# Swapping side chains on a minibinder for a cyanobacterial Nudix hydrolase

The starting design is a 76-residue minibinder that lays two helices against a Nudix hydrolase family protein from Cyanophyceae, with its strands touching one edge of the site. All structures and binding outcomes here come from computer prediction, not from experiment.

Target sequence: MSGFWRVLGFFLKGFWRHPFVAVSVIALTAGDRLILVQRRDTGQWSLPGGMMDWGETILETGARELAEETGLRLQSFEGLVGVYSDPKRDPRVHAVCIAIAARVVGEPQVLDAKEVRAVEAFPLSDLPLADLAHDHARQLQDYLSGHLGLT

Starting binder: GKLLPVLTLKVGDEPLVVIEYDLEEEEFIVETEEGEFTAKYFYEVVEEVIDQLEDPEILEKFNEEAYEALKRFFSN

The two are predicted to dock like this:
């Protein structure tokens, strides 16, 4: 590394070593169906969500990611599901995921076709738990059991 | 194996940095002007590329594109 870029590089590397914050949304329709998105890269199902942008609250992140991926609107916050911080939950990056439950409205659509293969509403009795990405099966199990998740 | 595109940093039409993720090996494969390397974690990729880039404008562009790539491949 040459001359005066060492200072810039030092601070950028510090940024990349910090854990990131993400939000998962356990998104329930009026008919108590759960919204899941299917990842294009792996074919696994996942909860809507993504990384928090600078300046956002958790609810703002959840609402934005839900809308960007599915076109659905967050109608009301229903509760905190848990905080999932195990460094191994994603093999590529360390992030702390905050999972929330919310009521959602609108017609689900694939709006991020580059990253999402499908969006579906599942009955709670027929969730694809064996095919969920990351630790989302644990997040859903905590939700369904009524236990606050903490990892 | 199955390689997912993660990021291609271009100057003009020339790819300066190409990052892919190998799903089978669970590692990033990175090509730069100095050659190819692999890394398990994205921060390792970013740190090595930062060490290789000596132009502050290119470094800033890489950092911005790396952050956008992170947001796309890491959803929650």

The binder's Phe42, Tyr43, Val46, Ala66, Tyr67 and Leu70 surround target Trp16, while its Glu47 and Asp51 form salt bridges with target Arg17 and Lys13. Binder aromatics lie against the target loop bearing Pro91 and Arg92, and the binder's tail reaches toward target Gly49 and Gly50. Each mutant is made from the best design so far and compared with it.

## Arg72 to Tyr

What happens when binder Arg72, a second-helix residue that only grazes target Glu115, becomes Tyr?

The mutant ranks worse and is set aside. The ring does pack against Glu115, but removing a positive charge near that acid may cost more than the packing returns.

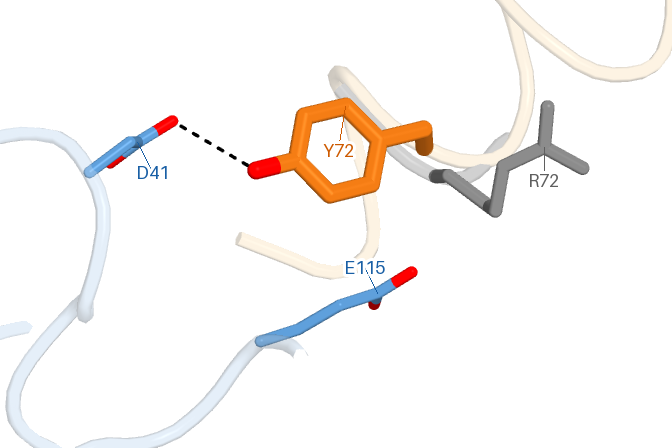
Arg72 to Tyr near target Asp41 and Glu115, with the old side chain gray, the new one orange and target residues blue. Each close-up shows one of several predicted models, with close polar atoms joined by dashes; the text counts only contacts that most of the models share.

## Tyr67 to Gln

Binder Tyr67 rests on target Phe15 and Trp16. How does Gln fare there?

The modelled interface deteriorates, so Tyr stays. Gln reaches both rings, but binder Leu59 loses touch with target Leu12. A polar amide is probably a poorer partner than a ring for this aromatic patch.

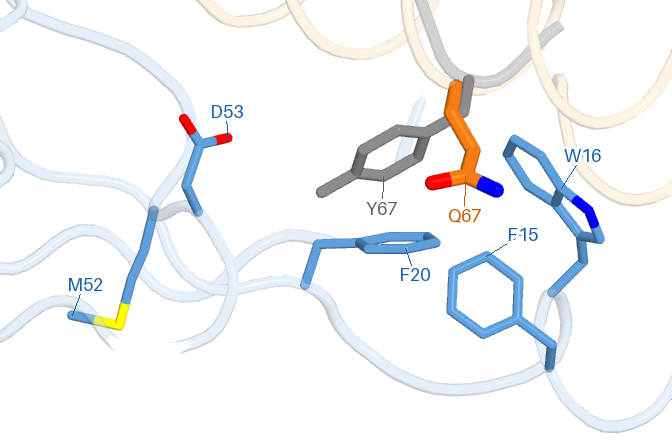
Tyr67 to Gln beside target Phe15, Trp16 and Phe20.

## Tyr41 to Arg

Just before the first helix, binder Tyr41 packs against target Pro91 and Arg92. What does Arg do in its place?

It brings a predicted gain and is carried forward. Arg41 still touches Pro91 and hydrogen-bonds to the backbone of target Pro87, Asp90 and Val93, while binder Asn76 gains a bond to target Arg39. The likely advantage is that Arg offers several donors to the loop's carbonyl oxygens.

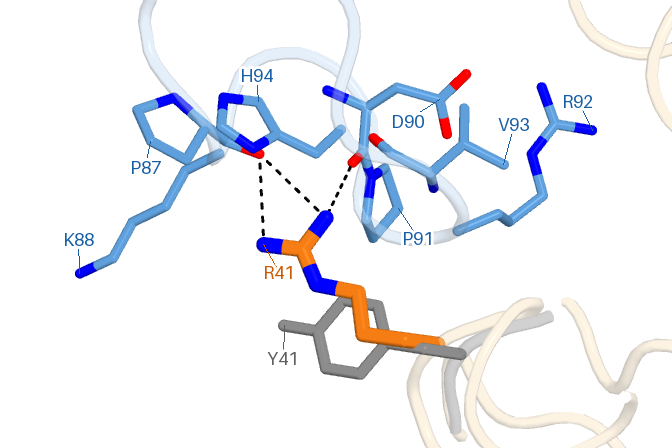
Tyr41 to Arg against the target loop from Pro87 to His94.

## Ile50 to Lys and Leu70 to Val

Binder Ile50 sits on target Leu12 and Lys13, and binder Leu70 on target Trp16, Phe20, Met51 and Val93. What if they become Lys and Val together?

This mutant ranks worse, and neither swap is kept. Lys50 only brushes Leu12 and Trp16, Val70 falls short of Met51 and Val93, and binder Pro56 and Leu59 lose their packing too. Thinner hydrophobic cover is the likely cause, though the share of each swap is unknown.

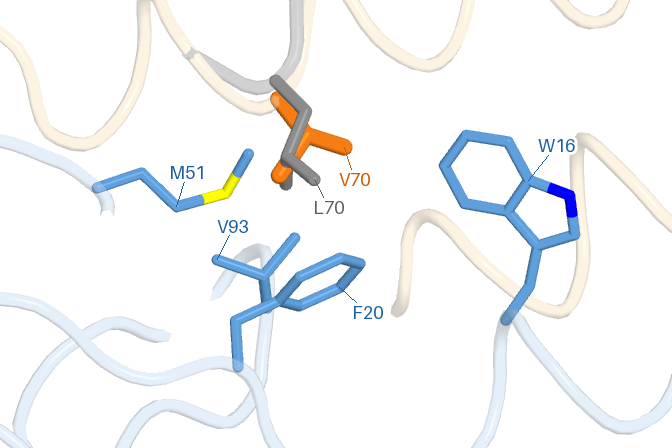
Leu70 to Val among target Trp16, Phe20, Met51 and Val93.

## Tyr21 to Trp

On the second strand, binder Tyr21 lies against target Arg92. Does the larger ring of Trp change anything?

The ranking hardly moves, and Tyr remains. Trp packs on the same arginine, binder Asn76 trades partners, and binder Arg41 loses its bond to target Val93. Either ring seems to serve.

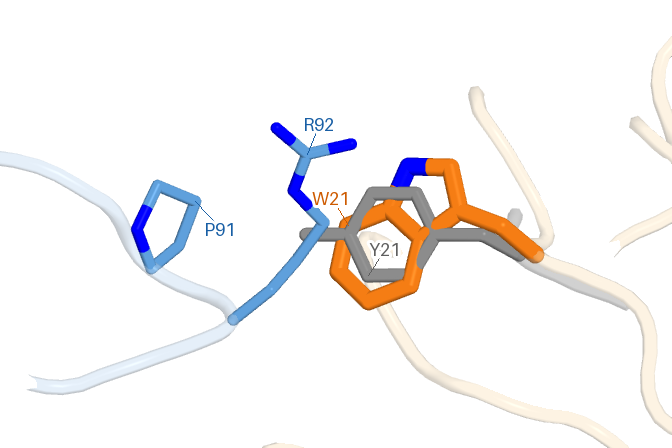
Tyr21 to Trp beside target Pro91 and Arg92.

## Phe73 to Met and Phe74 to Met

At the end of the second helix, binder Phe73 touches target Arg92 and Val93, and binder Phe74 fills a pocket of target Phe20, Ala22, Gly50, Met51, Val93 and Ala95. What comes of making both Met?

The modelled interaction gets stronger, and this becomes the best design so far. Met73 keeps the old contacts, including a backbone hydrogen bond to Arg92. Met74 keeps the pocket apart from Gly50 and Ala95, and binder Arg41 and Asn76 lose their bonds to target Val93 and Arg39. These contacts do not explain the gain. Flexible chains may fit more comfortably than rigid rings, but neither swap can be credited alone.

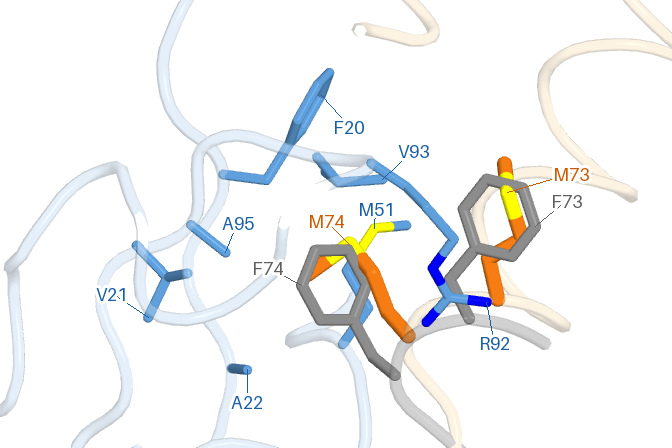
Phe73 to Met and Phe74 to Met near target Phe20, Ala22, Met51, Arg92 and Val93.

## Glu54 to Arg

Between the helices, binder Glu54 now forms a salt bridge with target Arg6. What follows from reversing its charge with Arg?

There is no clear predicted change, so Glu is retained. The bridge goes, but Arg54 and binder Leu59 both pack on target Trp5, perhaps making up for it.

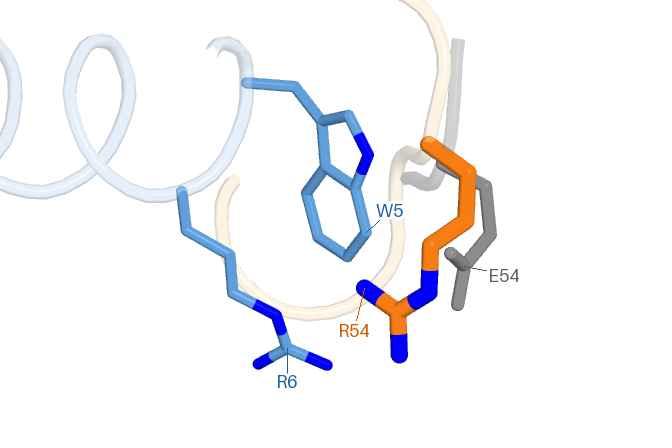
Glu54 to Arg near target Trp5 and Arg6.

## Arg41 to Tyr and Glu47 to Arg

Binder Arg41 bonds to the backbone of target Pro87 and Asp90, and binder Glu47 touches target Lys13 and pairs with Arg17. How does a mutant with Tyr41 and Arg47 compare?

The predicted loss is large, and both swaps are dropped. Tyr41 touches Pro91 without the hydrogen bonds. Arg47 bonds to the backbone of Lys13 but puts positive charge beside Arg17. Tyr41 has already ranked below Arg, so it probably contributes, and repulsion may add to the damage.

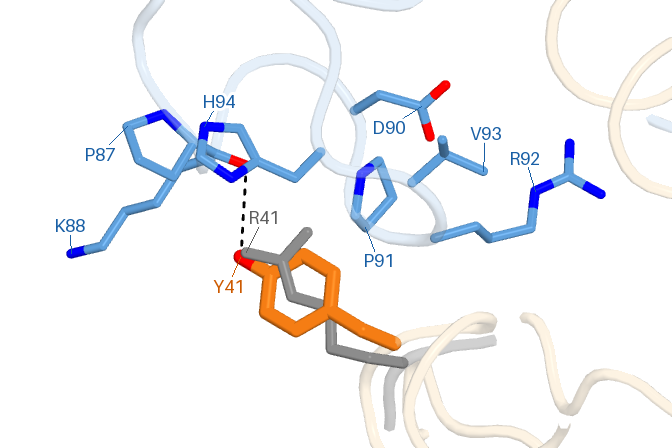
Arg41 to Tyr against the target loop from Pro87 to His94.

## Leu23 to Phe

In a loop between strands, binder Leu23 touches target Thr42. What is the effect of Phe?

The two designs rank about equally, and Leu stays. Phe reaches target Asp41 as well, but this polar edge probably offers a hydrophobic ring little reward.

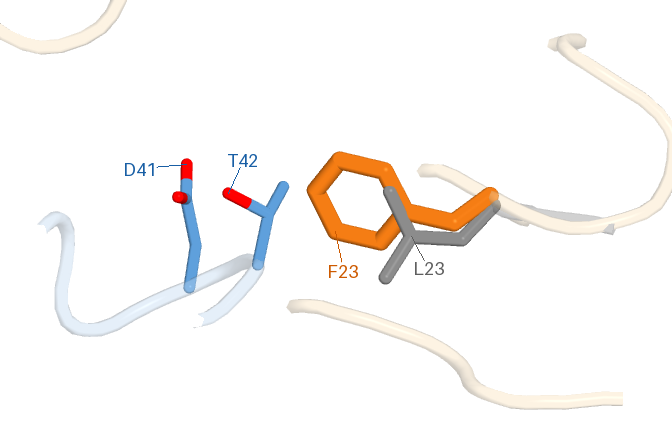
Leu23 to Phe beside target Asp41 and Thr42.

## Asn63 to Lys

Binder Asn63 packs on target Leu12 and hydrogen-bonds to Trp16. What if it is Lys?

The modelled interface holds level, and the swap is not adopted. Lys keeps the Leu12 contact without the hydrogen bond, and some neighboring packing slips. That bond appears dispensable.

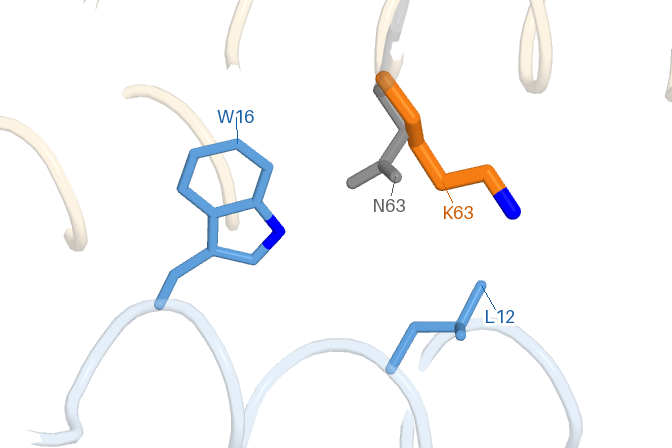
Asn63 to Lys near target Leu12 and Trp16.

## Val46 to Leu

From the first helix, binder Val46 presses on target Trp16. How does the longer Leu do?

The modelled interaction gets weaker, so Val is kept. Leu still touches Trp16, but binder Phe42 no longer does. The added bulk may disturb a closely fitted cluster.

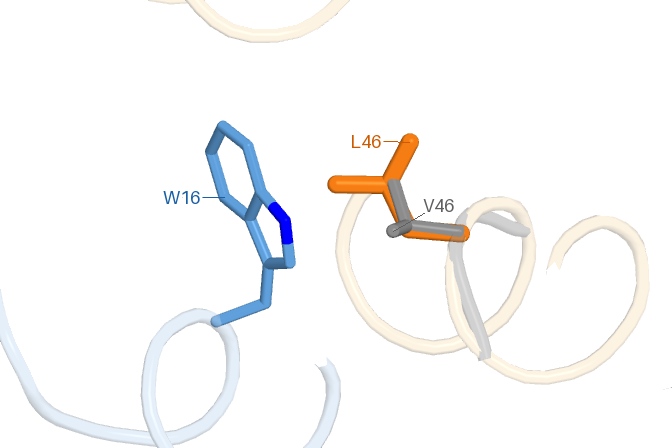
Val46 to Leu against target Trp16.

## Glu47 to Ala

What happens if binder Glu47, which touches target Lys13 and forms a salt bridge with Arg17, is trimmed to Ala?

The mutant ranks about the same, and Glu remains. Ala keeps the Lys13 contact only, so the bridge seems to contribute little. The large loss with Tyr41 and Arg47 is therefore unlikely to stem simply from breaking it.

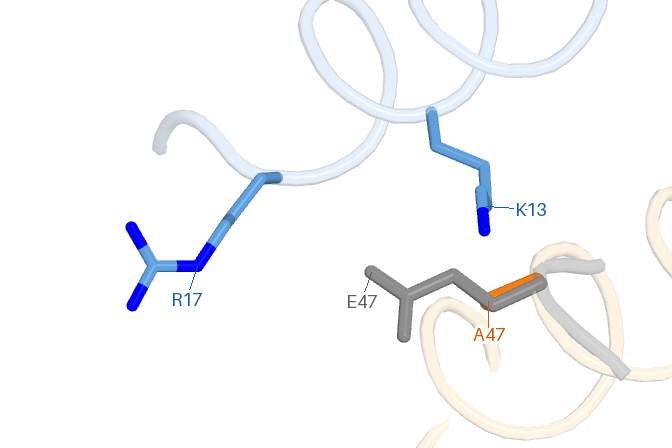
Glu47 to Ala near target Lys13 and Arg17.

## Phe42 to Tyr

Binder Phe42 packs on target Trp16 and shares a backbone hydrogen bond with target Arg92. Does the hydroxyl of Tyr matter?

No real gain or loss is predicted, so Phe stays. Tyr preserves both interactions, as might be expected when the ring and backbone are unchanged, although binder Met73 loses contact with target Val93.

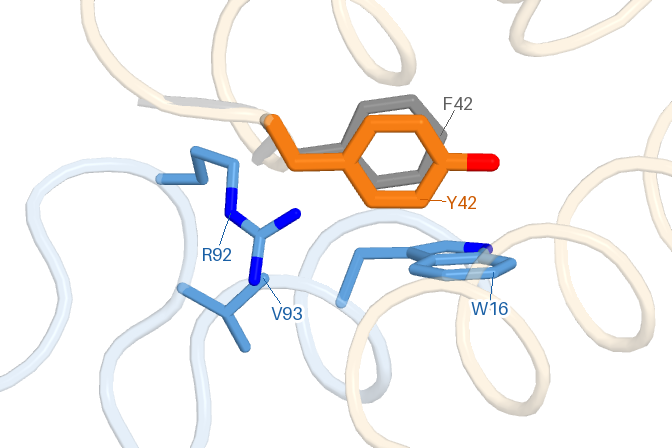
Phe42 to Tyr near target Trp16, Arg92 and Val93.

## Phe28 to Gln and Lys71 to Val

Binder Phe28, on the third strand, lies against target Arg92, and binder Lys71, on the second helix, against target Met51. What do Gln28 and Val71 do together?

The mutant ranks far worse and is discarded. It cannot be placed reliably on the target, so there are no new contacts to read. Losing the ring, shortening the lysine or unsettling the binder's fold could each be responsible.

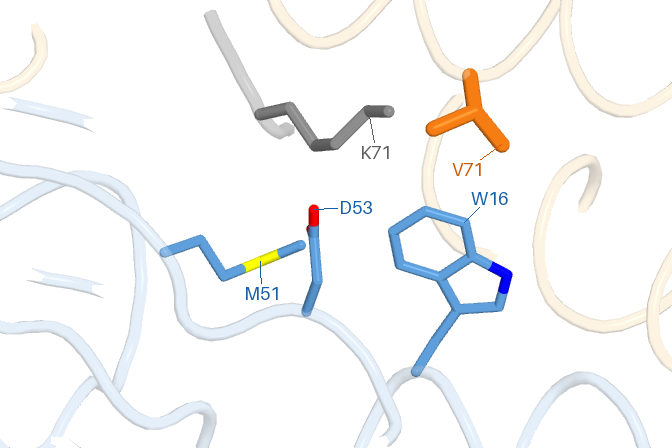
Lys71 to Val, with the mutant laid onto the earlier design's pose, near target Trp16, Met51 and Asp53.

## Tyr21 to Trp alongside Met73 and Met74

Binder Tyr21 still rests on target Arg92. How does Trp behave with the methionines in place?

Again the ranking is essentially unchanged, and Tyr is retained. Trp now reaches target Pro91 too, but the wider contact appears to add little.

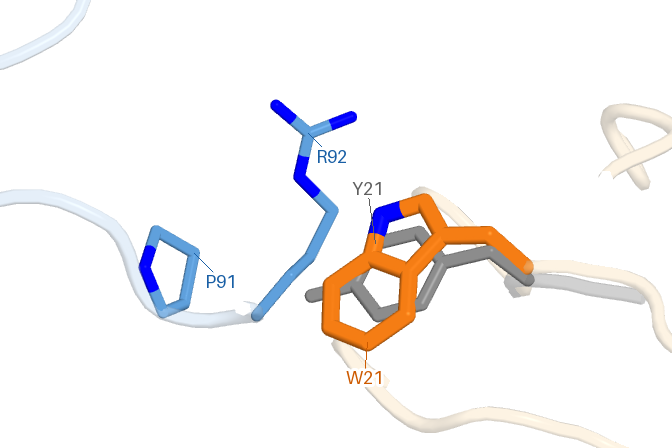
Tyr21 to Trp next to target Pro91 and Arg92.

## Lys71 to Arg

Binder Lys71 leans on target Met51. What does a swap to Arg bring?

The modelled interaction is about as strong as before, so Lys stays. Arg keeps the packing and forms a salt bridge with target Asp53, but it also approaches target Arg64. Attraction and repulsion may cancel.

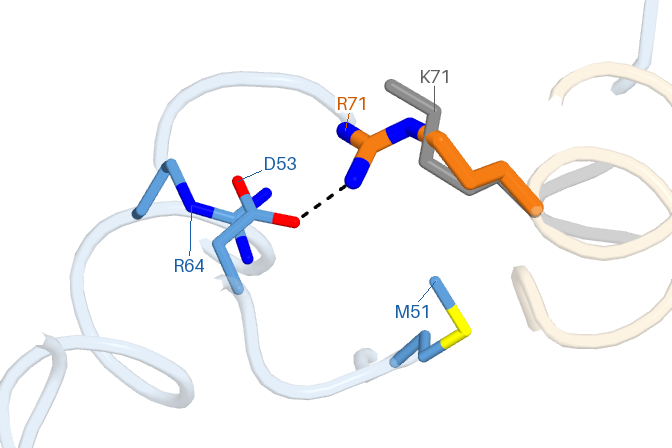
Lys71 to Arg among target Met51, Asp53 and Arg64.

## Leu4 to Asn

On the first strand, binder Leu4 packs against target Asp41. How does Asn compare?

The modelled interface improves, and the swap is kept. Asn only skims Asp41, and binder Ile50 and Met73 lose contact with target Gly9 and Val93, so the contacts offer no clear explanation. Possibly the acid is better left exposed to water than covered by a hydrophobic chain.

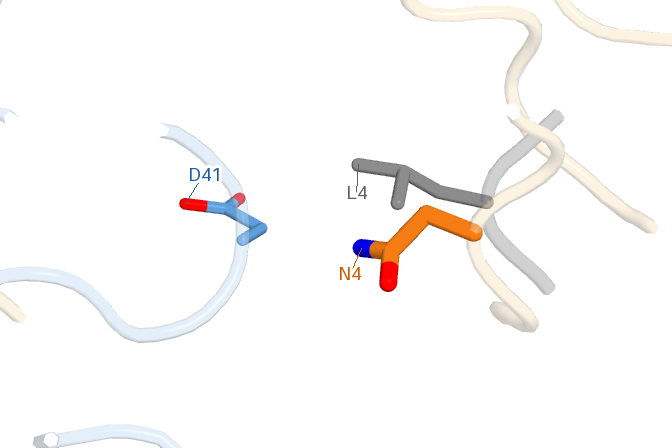
Leu4 to Asn beside target Asp41.

## What does this target want from a binder?

The best design overall combines Leu4 to Asn, Tyr41 to Arg, Phe73 to Met and Phe74 to Met. It ranks far better than the start, and its interface is predicted with confidence.

Final binder: GKLNPVLTLKVGDEPLVVIEYDLEEEEFIVETEEGEFTAKRFYEVVEEVIDQLEDPEILEKFNEEAYEALKRMMSN

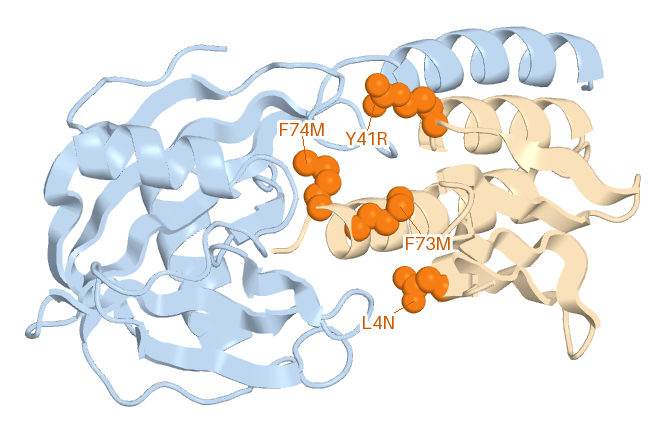
The whole final complex, with the target pale blue, the binder pale orange and the side chains that differ from the start as orange spheres.

The predictions favor close hydrophobic packing around target Trp16 and its neighbors Leu12, Phe15 and Phe20. On the binder, that means a ring at 42, compact Val at 46 and Tyr over Gln at 67, with Ile50 and Leu70 left in place. They favor Met73 and Met74 as a pair, with Met74 in the pocket of target Phe20, Ala22, Met51 and Val93.

At the target's Pro87 to Val93 loop, they favor backbone hydrogen bonds from binder Arg41, with rings at 21 and 28 remaining against target Arg92. Near the target's acids, Asn ranks above Leu at binder position 4, and Arg above Tyr at 72. The individual swaps tried at binder positions 21, 23, 42, 47, 54, 63 and 71 make little predicted difference, even when a salt bridge comes or goes.

The predictions argue against extra bulk at 46 and against three pairings: Lys50 with Val70, Tyr41 with an Arg47 that faces target Arg17, and Gln28 with Val71.